# A nanobody against bacterial methionine–tRNA ligase

Target, bacterial methionine–tRNA ligase (possibly a single domain of it): MINYDDFSKIEVKIGKVINAEKVPETDKLLKLEVDFGEETNRTIVSGIAHAINTEDIIGKEVPFVVNLEPRTIRGIESRGMIMVAIDAEENPVLLNPSKEVPPGSLVR

Starting nanobody, numbered sequentially along the chain: EVKLVESGGGLVQPGGSLRLSCAASGSLFSSLFIGWYRQTPGKQRDLVADIDSGGGTWYGDSVKGRFTISRDNTKNTVYLQMNSLKPEDTAVYYCMGTRLFEGSYWGQGTQVTVSS

Here is the predicted structure of the unmutated complex.
Amino acid sequence: MINYDDFSKIEVKIGKVINAEKVPETDKLLKLEVDFGEETNRTIVSGIAHAINTEDIIGKEVPFVVNLEPRTIRGIESRGMIMVAIDAEENPVLLNPSKEVPPGSLVR
Amino acid sequence: EVKLVESGGGLVQPGGSLRLSCAASGSLFSSLFIGWYRQTPGKQRDLVADIDSGGGTWYGDSVKGRFTISRDNTKNTVYLQMNSLKPEDTAVYYCMGTRLFEGSYWGQGTQVTVSS
């Protein structure tokens, strides 16, 4: 069991996916360009391509953890982690706000 | 749950070779993206090479042509073959596995020392 101080360490924001493309020579990786209302978009690499096509996520708003240590994948610095539901077959399923919010909106 | 264990590090002269192994336990090995990272004291971990769940590989510029990453699904193991080793390759080498919609699984590291 965690307390609120533990929970409050995690920063979750809604990002708008501006672009998505498959990472070359991979079967599961998408490179996302995500708008959080910051001066520049973030690059985030996500292992979702086997279940989610680029046309299904471009233009969508989805939640991301934004305060993780960056990870470098294929020489790409990934500055966040997509939050997804996991179905019974262990496939990622997108989460979306029920209505549009400004990019960078907090999830609390 | 995935646990990663590195092995194969050691002391070697410049120009020598070592093969590192990253053995995975658990049922997720075939779905993992796995990378080798290295770290010198006081610095961040640097990506050396990585291998996709489908076997596609990537190499950092400083090791391309000298290092080869591979995976053996029958042994749940990823290898890093390091040839033509240089003193600047001296570091603790870590393997990391992930599906990139969850956290990363890190091994405890193996020391590689290249010196005359």

Nothing here is measured in a laboratory: the structures are computed, and the effect of each mutation is judged from the predicted interface.

## The hydrophobic patch around the target's Ile73

The first trial makes the mutation F33I in the nanobody's CDR1, and predicted affinity is essentially unchanged. Phe33 rests against the target's Leu29, Ile73 and Arg74, whereas the smaller isoleucine reaches only Ile73. Nearby, the binder's Leu100 trades the target's Leu29 for Val45, and the backbone of binder Gly54 gains a hydrogen bond to target Asp27. The ring appears dispensable, but with no advantage to the variant, the starting design remains the incumbent, the best design so far.

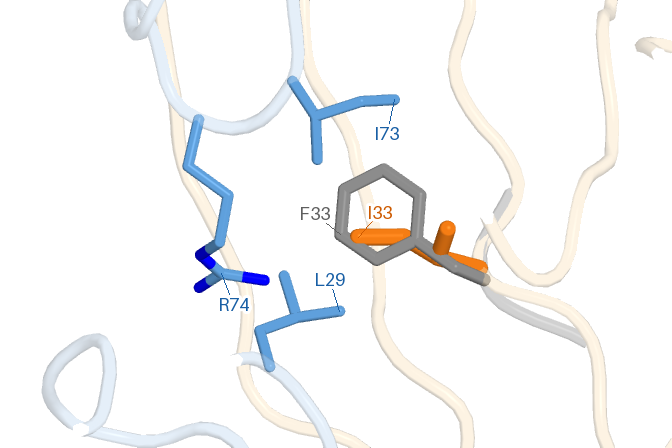
F33I beside the target's Leu29, Ile73 and Arg74, with the old side chain in gray, the new one in orange and target residues in blue. Only one of the repeated predictions is pictured each time, with dashes for its possible hydrogen bonds; the text goes by what most predictions agree on, which may be fewer bonds.

With L100W, in CDR3, predicted affinity decreases. Leu100 sits against the target's Leu29, Ser46 and Ile73, and tryptophan keeps all three while adding Val45 and Arg71. However, the binder's Phe101 loses touch with target Pro92, and its Leu47 with target Arg74. The bulky indole may win its extra contacts by displacing its neighbours, and it is not kept.

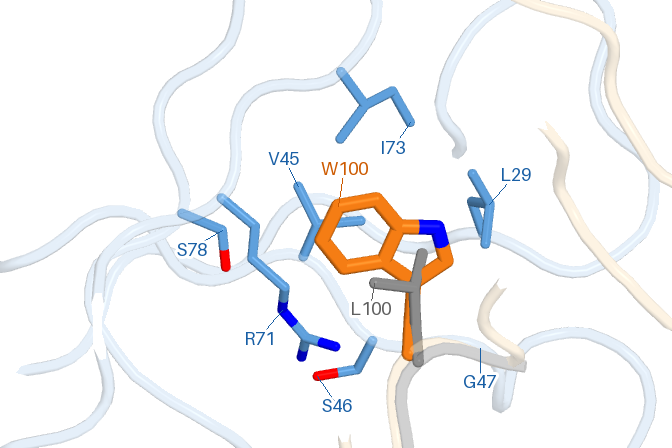
L100W among the target's Leu29, Val45, Ser46, Arg71 and Ile73.

## The binder's CDR1 and Asp50

Combining S31T, D50F and S53I decreases predicted affinity sharply, and the complex can no longer be modelled reliably. In the incumbent, Ser31 only grazes the target's Lys28, Ser53 hydrogen-bonds to Asp27, and Asp50 holds Arg74 through both a salt bridge and a hydrogen bond to its backbone. Hydrophobic side chains at 50 and 53 cannot supply these polar bonds, although the trial does not apportion the loss. All three mutations are discarded.

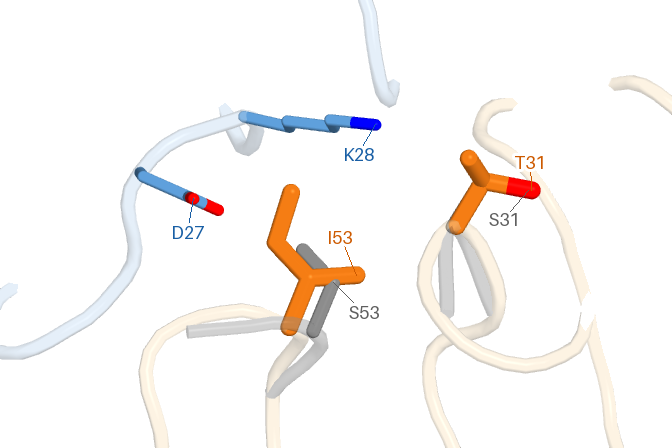
S53I and S31T near the target's Asp27 and Lys28, with the variant laid onto the incumbent's pose.

S31R on its own leaves predicted affinity about where it was. Where serine brushes the target's Lys28, the long arginine reaches across to lie against Glu90 and hydrogen-bond to the backbone of Glu89. These contacts may only repay the cost of ordering and partly desolvating a flexible, charged side chain. The incumbent keeps its serine.

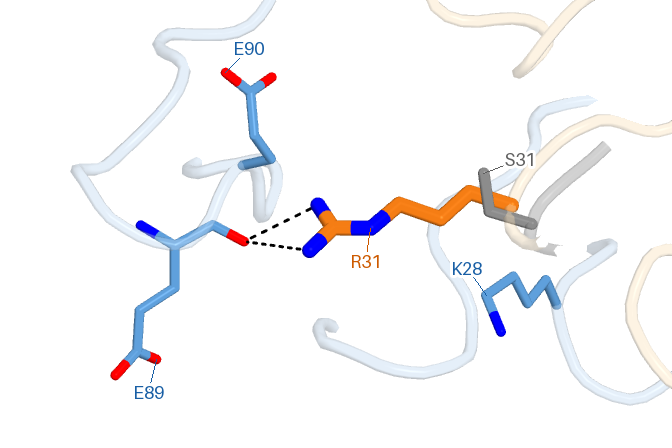
S31R with the target's Lys28, Glu89 and Glu90.

The next trial joins D50N, L100F and S104D, and predicted affinity decreases steeply. No dependable binding geometry emerges, so only the old contacts offer clues. Asparagine lacks the charge with which Asp50 pairs with the target's Arg74, phenylalanine enlarges the side chain facing Ile73, and aspartate replaces the CDR3 serine that hydrogen-bonds to Arg71. The effects cannot be separated, and the set is dropped.

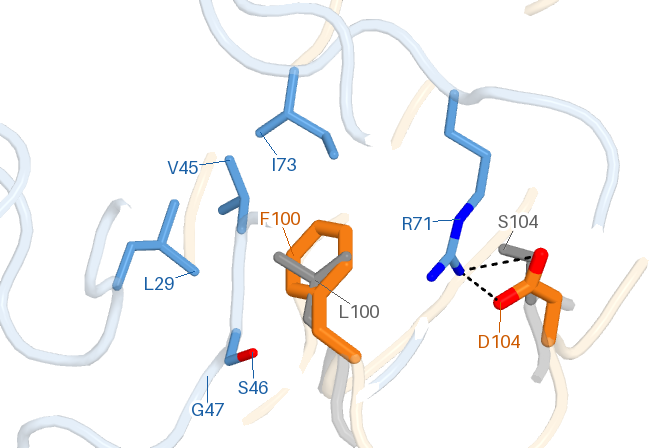
L100F and S104D near the target's Leu29, Val45, Ser46, Arg71 and Ile73.

D50T alone also brings a large decrease in predicted affinity, again leaving the nanobody's placement uncertain. This trial isolates position 50 in CDR2. Threonine is polar, but it is neutral and branched, and cannot reproduce the carboxylate's salt bridge to the target's Arg74. Asp50 therefore looks like an anchor, and its loss could be enough to account for both triple variants above. It stays in place.

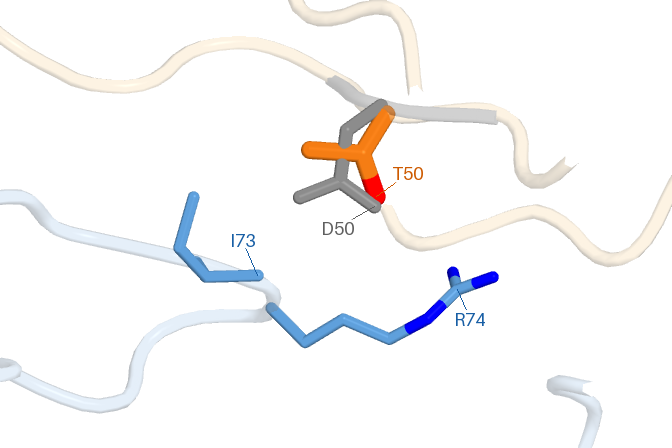
D50T beside the target's Ile73 and Arg74, with the variant laid onto the incumbent's pose.

## The CDR2 turn and the base of CDR3

Predicted affinity holds steady with G56K, in CDR2. Gly56 hydrogen-bonds to the target's Arg74 through its own backbone, and lysine preserves that bond while laying its side chain against Glu25. The binder's Asp52 also gains a salt bridge to Arg74. Despite their opposite charges, the lysine and Glu25 form no salt bridge, and the incumbent stands.

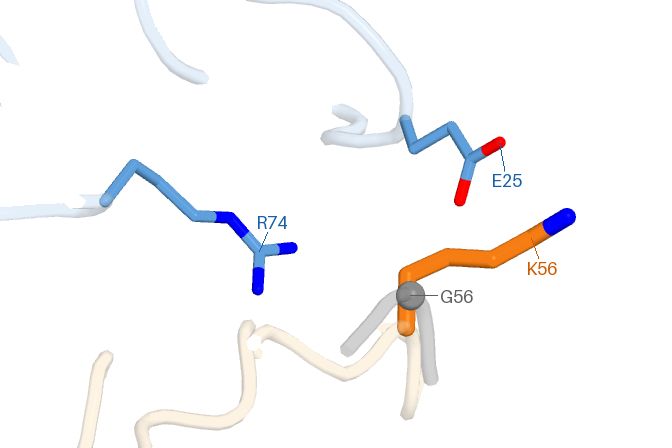
G56K with the target's Glu25 and Arg74.

T98N, at the base of CDR3, decreases predicted affinity. Thr98 hydrogen-bonds to the target's Arg71, which asparagine hardly reaches. The binder also loses the packing of Leu47 on target Arg74 and of Leu100 on target Leu29, although its Asp52 gains the salt bridge to Arg74. The position of the threonine hydroxyl seems to matter more than polarity alone, and Thr98 is retained.

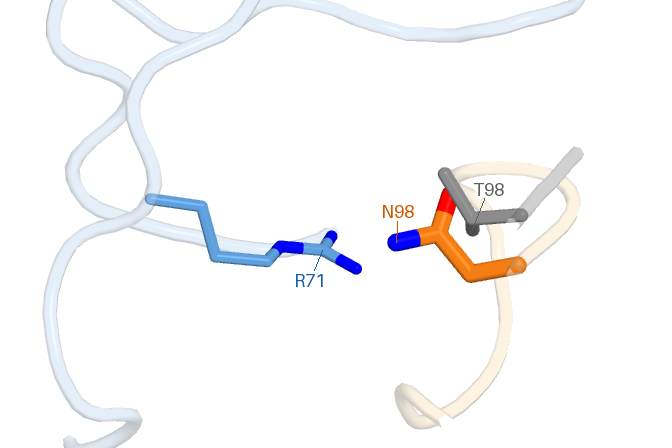
T98N next to the target's Arg71.

A second substitution at Gly56, G56N, makes no appreciable difference to predicted affinity. Like lysine, asparagine touches the target's Glu25 and keeps the backbone hydrogen bond to Arg74. The binder's Gly54 gains a backbone hydrogen bond to target Asp27, while its Asp52 slips away from Thr26. Position 56 apparently contributes mainly through its backbone, and the incumbent is unchanged.

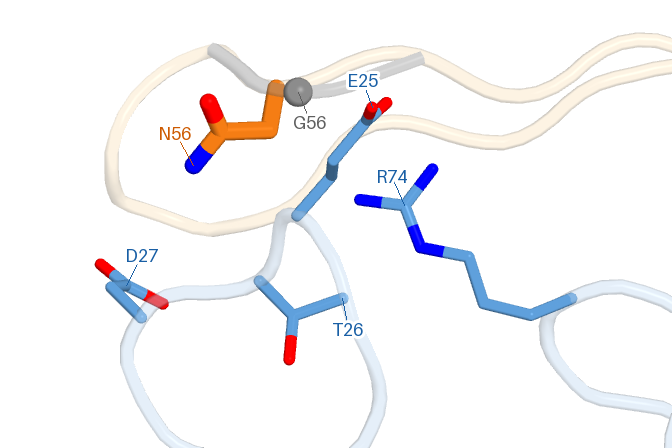
G56N with the target's Glu25, Thr26, Asp27 and Arg74.

For G54F, two residues earlier in the loop, predicted affinity decreases. Glycine scarcely meets the target's Asp27, while phenylalanine leans on both Asp27 and Lys28. The binder's Asp52 now pairs with Arg74 and escapes the like charge of Asp27, but it gives up its packing on Thr26 and its hydrogen bond to the Asp27 backbone. A large hydrophobic ring probably suits this charged loop poorly and disturbs the fit of CDR2, so Gly54 remains.

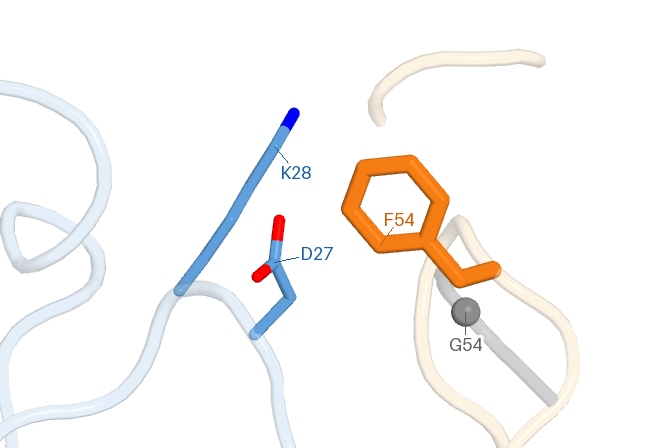
G54F against the target's Asp27 and Lys28.

## The charged residues of CDR3

The mutation R99W decreases predicted affinity. Arg99 forms a salt bridge with the target's Glu90, whereas tryptophan makes only glancing contact with Gly47, and the neighbouring Phe101 comes away from target Pro92. The salt bridge from binder Asp52 to target Arg74 appears once more, again without a net benefit. Aromatic bulk seems a poor substitute for the charge pair, and the mutation is set aside.

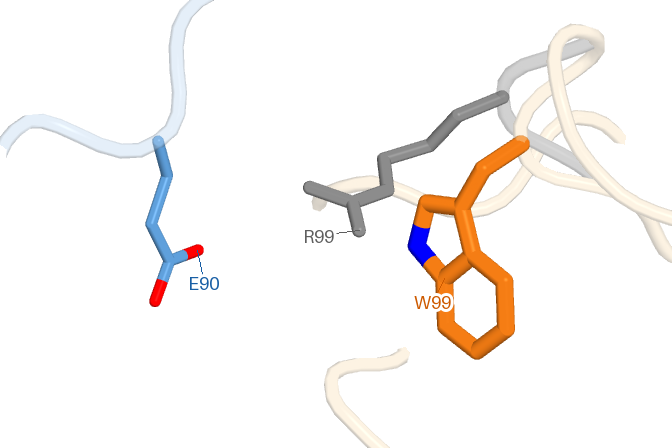
R99W near the target's Glu90.

Reversing a charge with E102K decreases predicted affinity severely, and no trustworthy model of the complex results. Glu102 hydrogen-bonds to the target's Arg71 through its backbone, which lysine could in principle do too, so that contact does not explain the result. Repulsion between lysine and Arg71, or a change in the shape of CDR3, is plausible. The incumbent keeps Glu102.

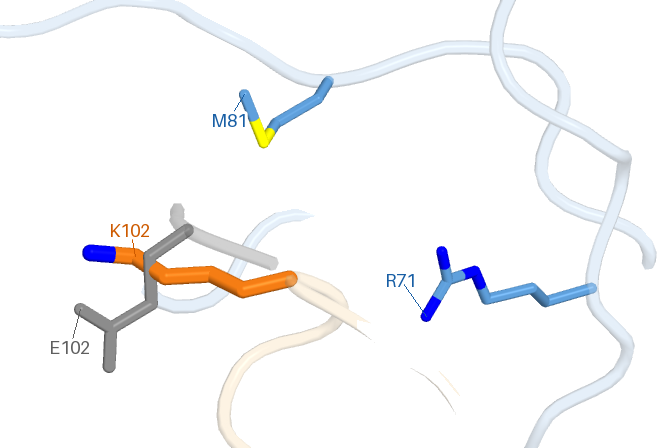
E102K with the target's Arg71 and Met81.

## CDR2 and CDR3 across the interface

When I51K, T57G and G103A are made together, predicted affinity increases. None of the new residues makes a substantial contact. In CDR2, Lys51 skims the target's Arg74, where isoleucine had no stable contact, and Gly57 loses the backbone hydrogen bond that Thr57 made to that arginine. In CDR3, Ala103 only brushes target Arg71, much as glycine did.

The gains lie elsewhere. The binder's Asp52 hydrogen-bonds to the backbone of target Lys28, its Gly56 forms a backbone-to-backbone bond with Glu25, and its Leu100 exchanges Leu29 for Gly47. This suggests that CDR2 settles better against the target's loop from Glu25 to Lys28, though no single mutation can take the credit. The triple variant becomes the incumbent.

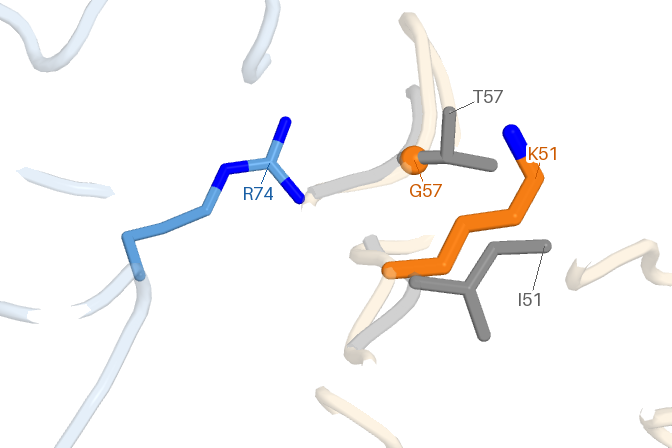
T57G and I51K beside the target's Arg74.

On this background, D50L, S53R and L100E together cause a large decrease in predicted affinity, with no convincing bound arrangement. Leucine removes the Asp50 salt bridge to the target's Arg74. Arginine replaces a serine that now only lightly touches Asp27 and Lys28, and glutamate puts a charge where Leu100 packs against Ser46, Gly47 and Ile73. Losing Asp50 may suffice, so the other two mutations cannot be judged individually. None is adopted.

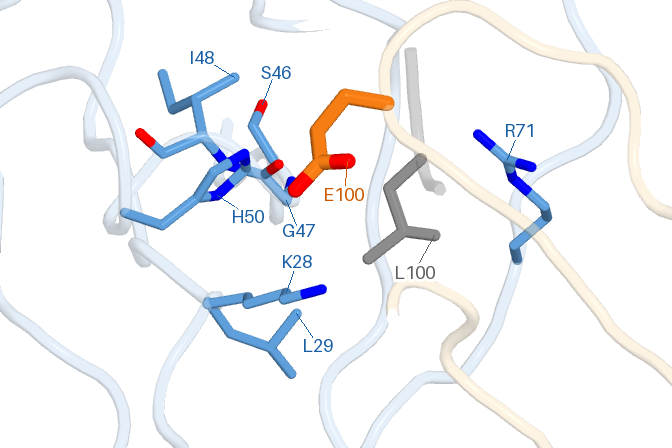
L100E among the target's Leu29, Ser46, Gly47 and Arg71, with the variant laid onto the incumbent's pose.

Predicted affinity decreases with R99Q. Glutamine is long and polar but uncharged: the salt bridge to the target's Glu90 disappears, leaving a faint contact with Gly47, and the binder's Leu100 loses its packing on that glycine. Since glutamine and tryptophan both fall short, the positive charge is the likely contribution of Arg99, which stays.

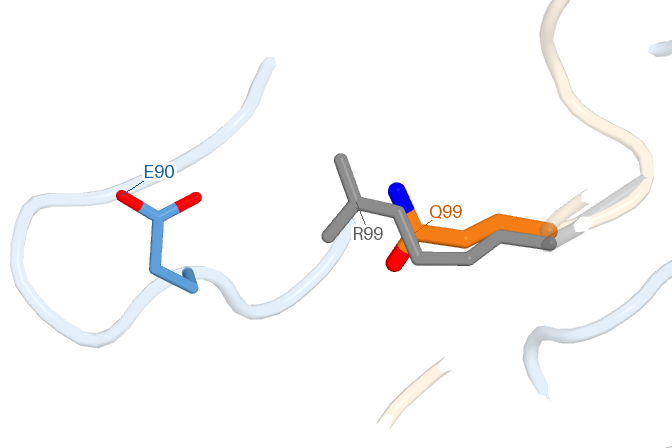
R99Q near the target's Glu90.

## The binder's positions 33 and 100

Adding a hydroxyl with F33Y increases predicted affinity. In the incumbent, Phe33 touches the target's Leu29 and Ile73, while tyrosine keeps only Ile73 and shows no hydrogen bond of its own. Around it, the binder's Asp52 now packs against target Leu29, and Arg99 gains a backbone-to-backbone hydrogen bond with target Gly47, which Leu100 releases. Isoleucine also kept only Ile73 in the starting design and brought no gain, so the benefit may lie in these adjustments. Tyr33 is carried into the new incumbent.

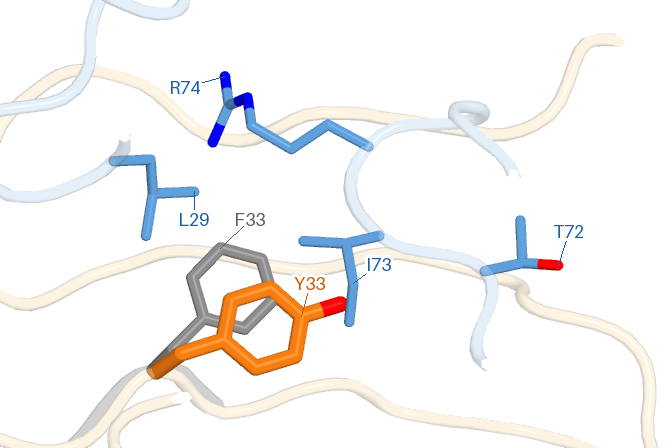
F33Y with the target's Leu29, Thr72, Ile73 and Arg74.

The combination of D50T, G55P and L100I greatly decreases predicted affinity, and the binding mode becomes uncertain. Threonine again removes the charge that pairs with the target's Arg74. Proline stiffens CDR2 at a glycine just within reach of Glu25, and isoleucine reshapes the side chain packed against Val45, Ser46 and Ile73. Because D50T alone had a similar effect earlier, little can be concluded about the other two. The incumbent stands.

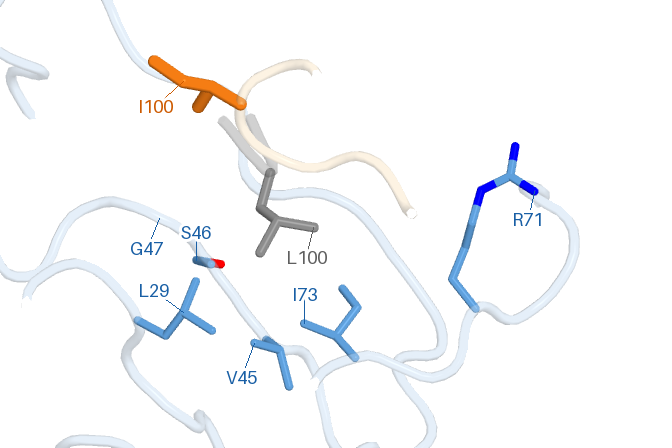
L100I among the target's Leu29, Val45, Ser46 and Ile73.

## What the target asks of a binder

The best design carries F33Y, I51K, T57G and G103A. Its interface is modelled with confidence, and its predicted affinity is far higher than that of the starting nanobody.

Final design: EVKLVESGGGLVQPGGSLRLSCAASGSLFSSLYIGWYRQTPGKQRDLVADKDSGGGGWYGDSVKGRFTISRDNTKNTVYLQMNSLKPEDTAVYYCMGTRLFEASYWGQGTQVTVSS

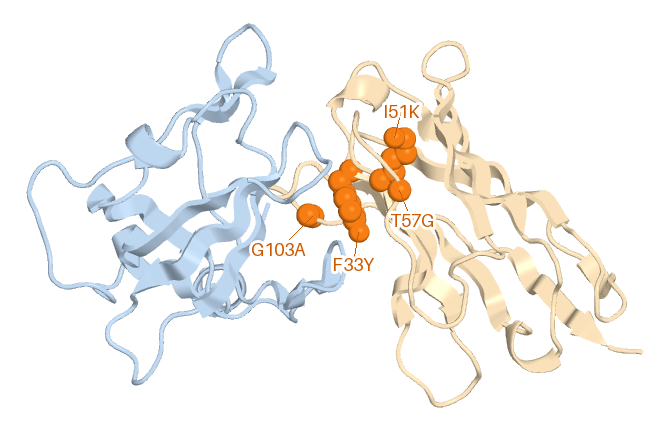
The whole final complex, with the target in pale blue, the binder in pale orange and side chains that differ from the start as orange spheres.

The predictions favor a binder that meets three charged target residues precisely. Arg74 calls for aspartate at binder position 50, and Glu90 for arginine at 99. Arg71 takes hydrogen bonds from Thr98, Ser104 and the backbone of Glu102, with threonine preferred to asparagine at 98 and glutamate strongly preferred to lysine at 102.

Around the target's Ile73, the predictions favor tyrosine at binder position 33 and leucine over tryptophan at 100. The binder's Phe101 covers the target's Val84, Ile86 and Pro92, its Trp58 and Leu47 flank Arg74, and its Tyr37 bonds to the backbone of Thr72, though these four are never varied. The target's loop from Glu25 to Lys28 appears best served by a glycine-rich CDR2 that makes backbone hydrogen bonds, with Lys51, Gly57 and the CDR3 residue Ala103 supported only as a set.

Binder positions 31 and 56 accept the polar replacements tried, without predicted gain. The changes to avoid are removing the charge at 50 or 99, reversing it at 102, and adding large aromatic side chains at 54 or 100, where extra contacts come at the expense of their neighbours' fit.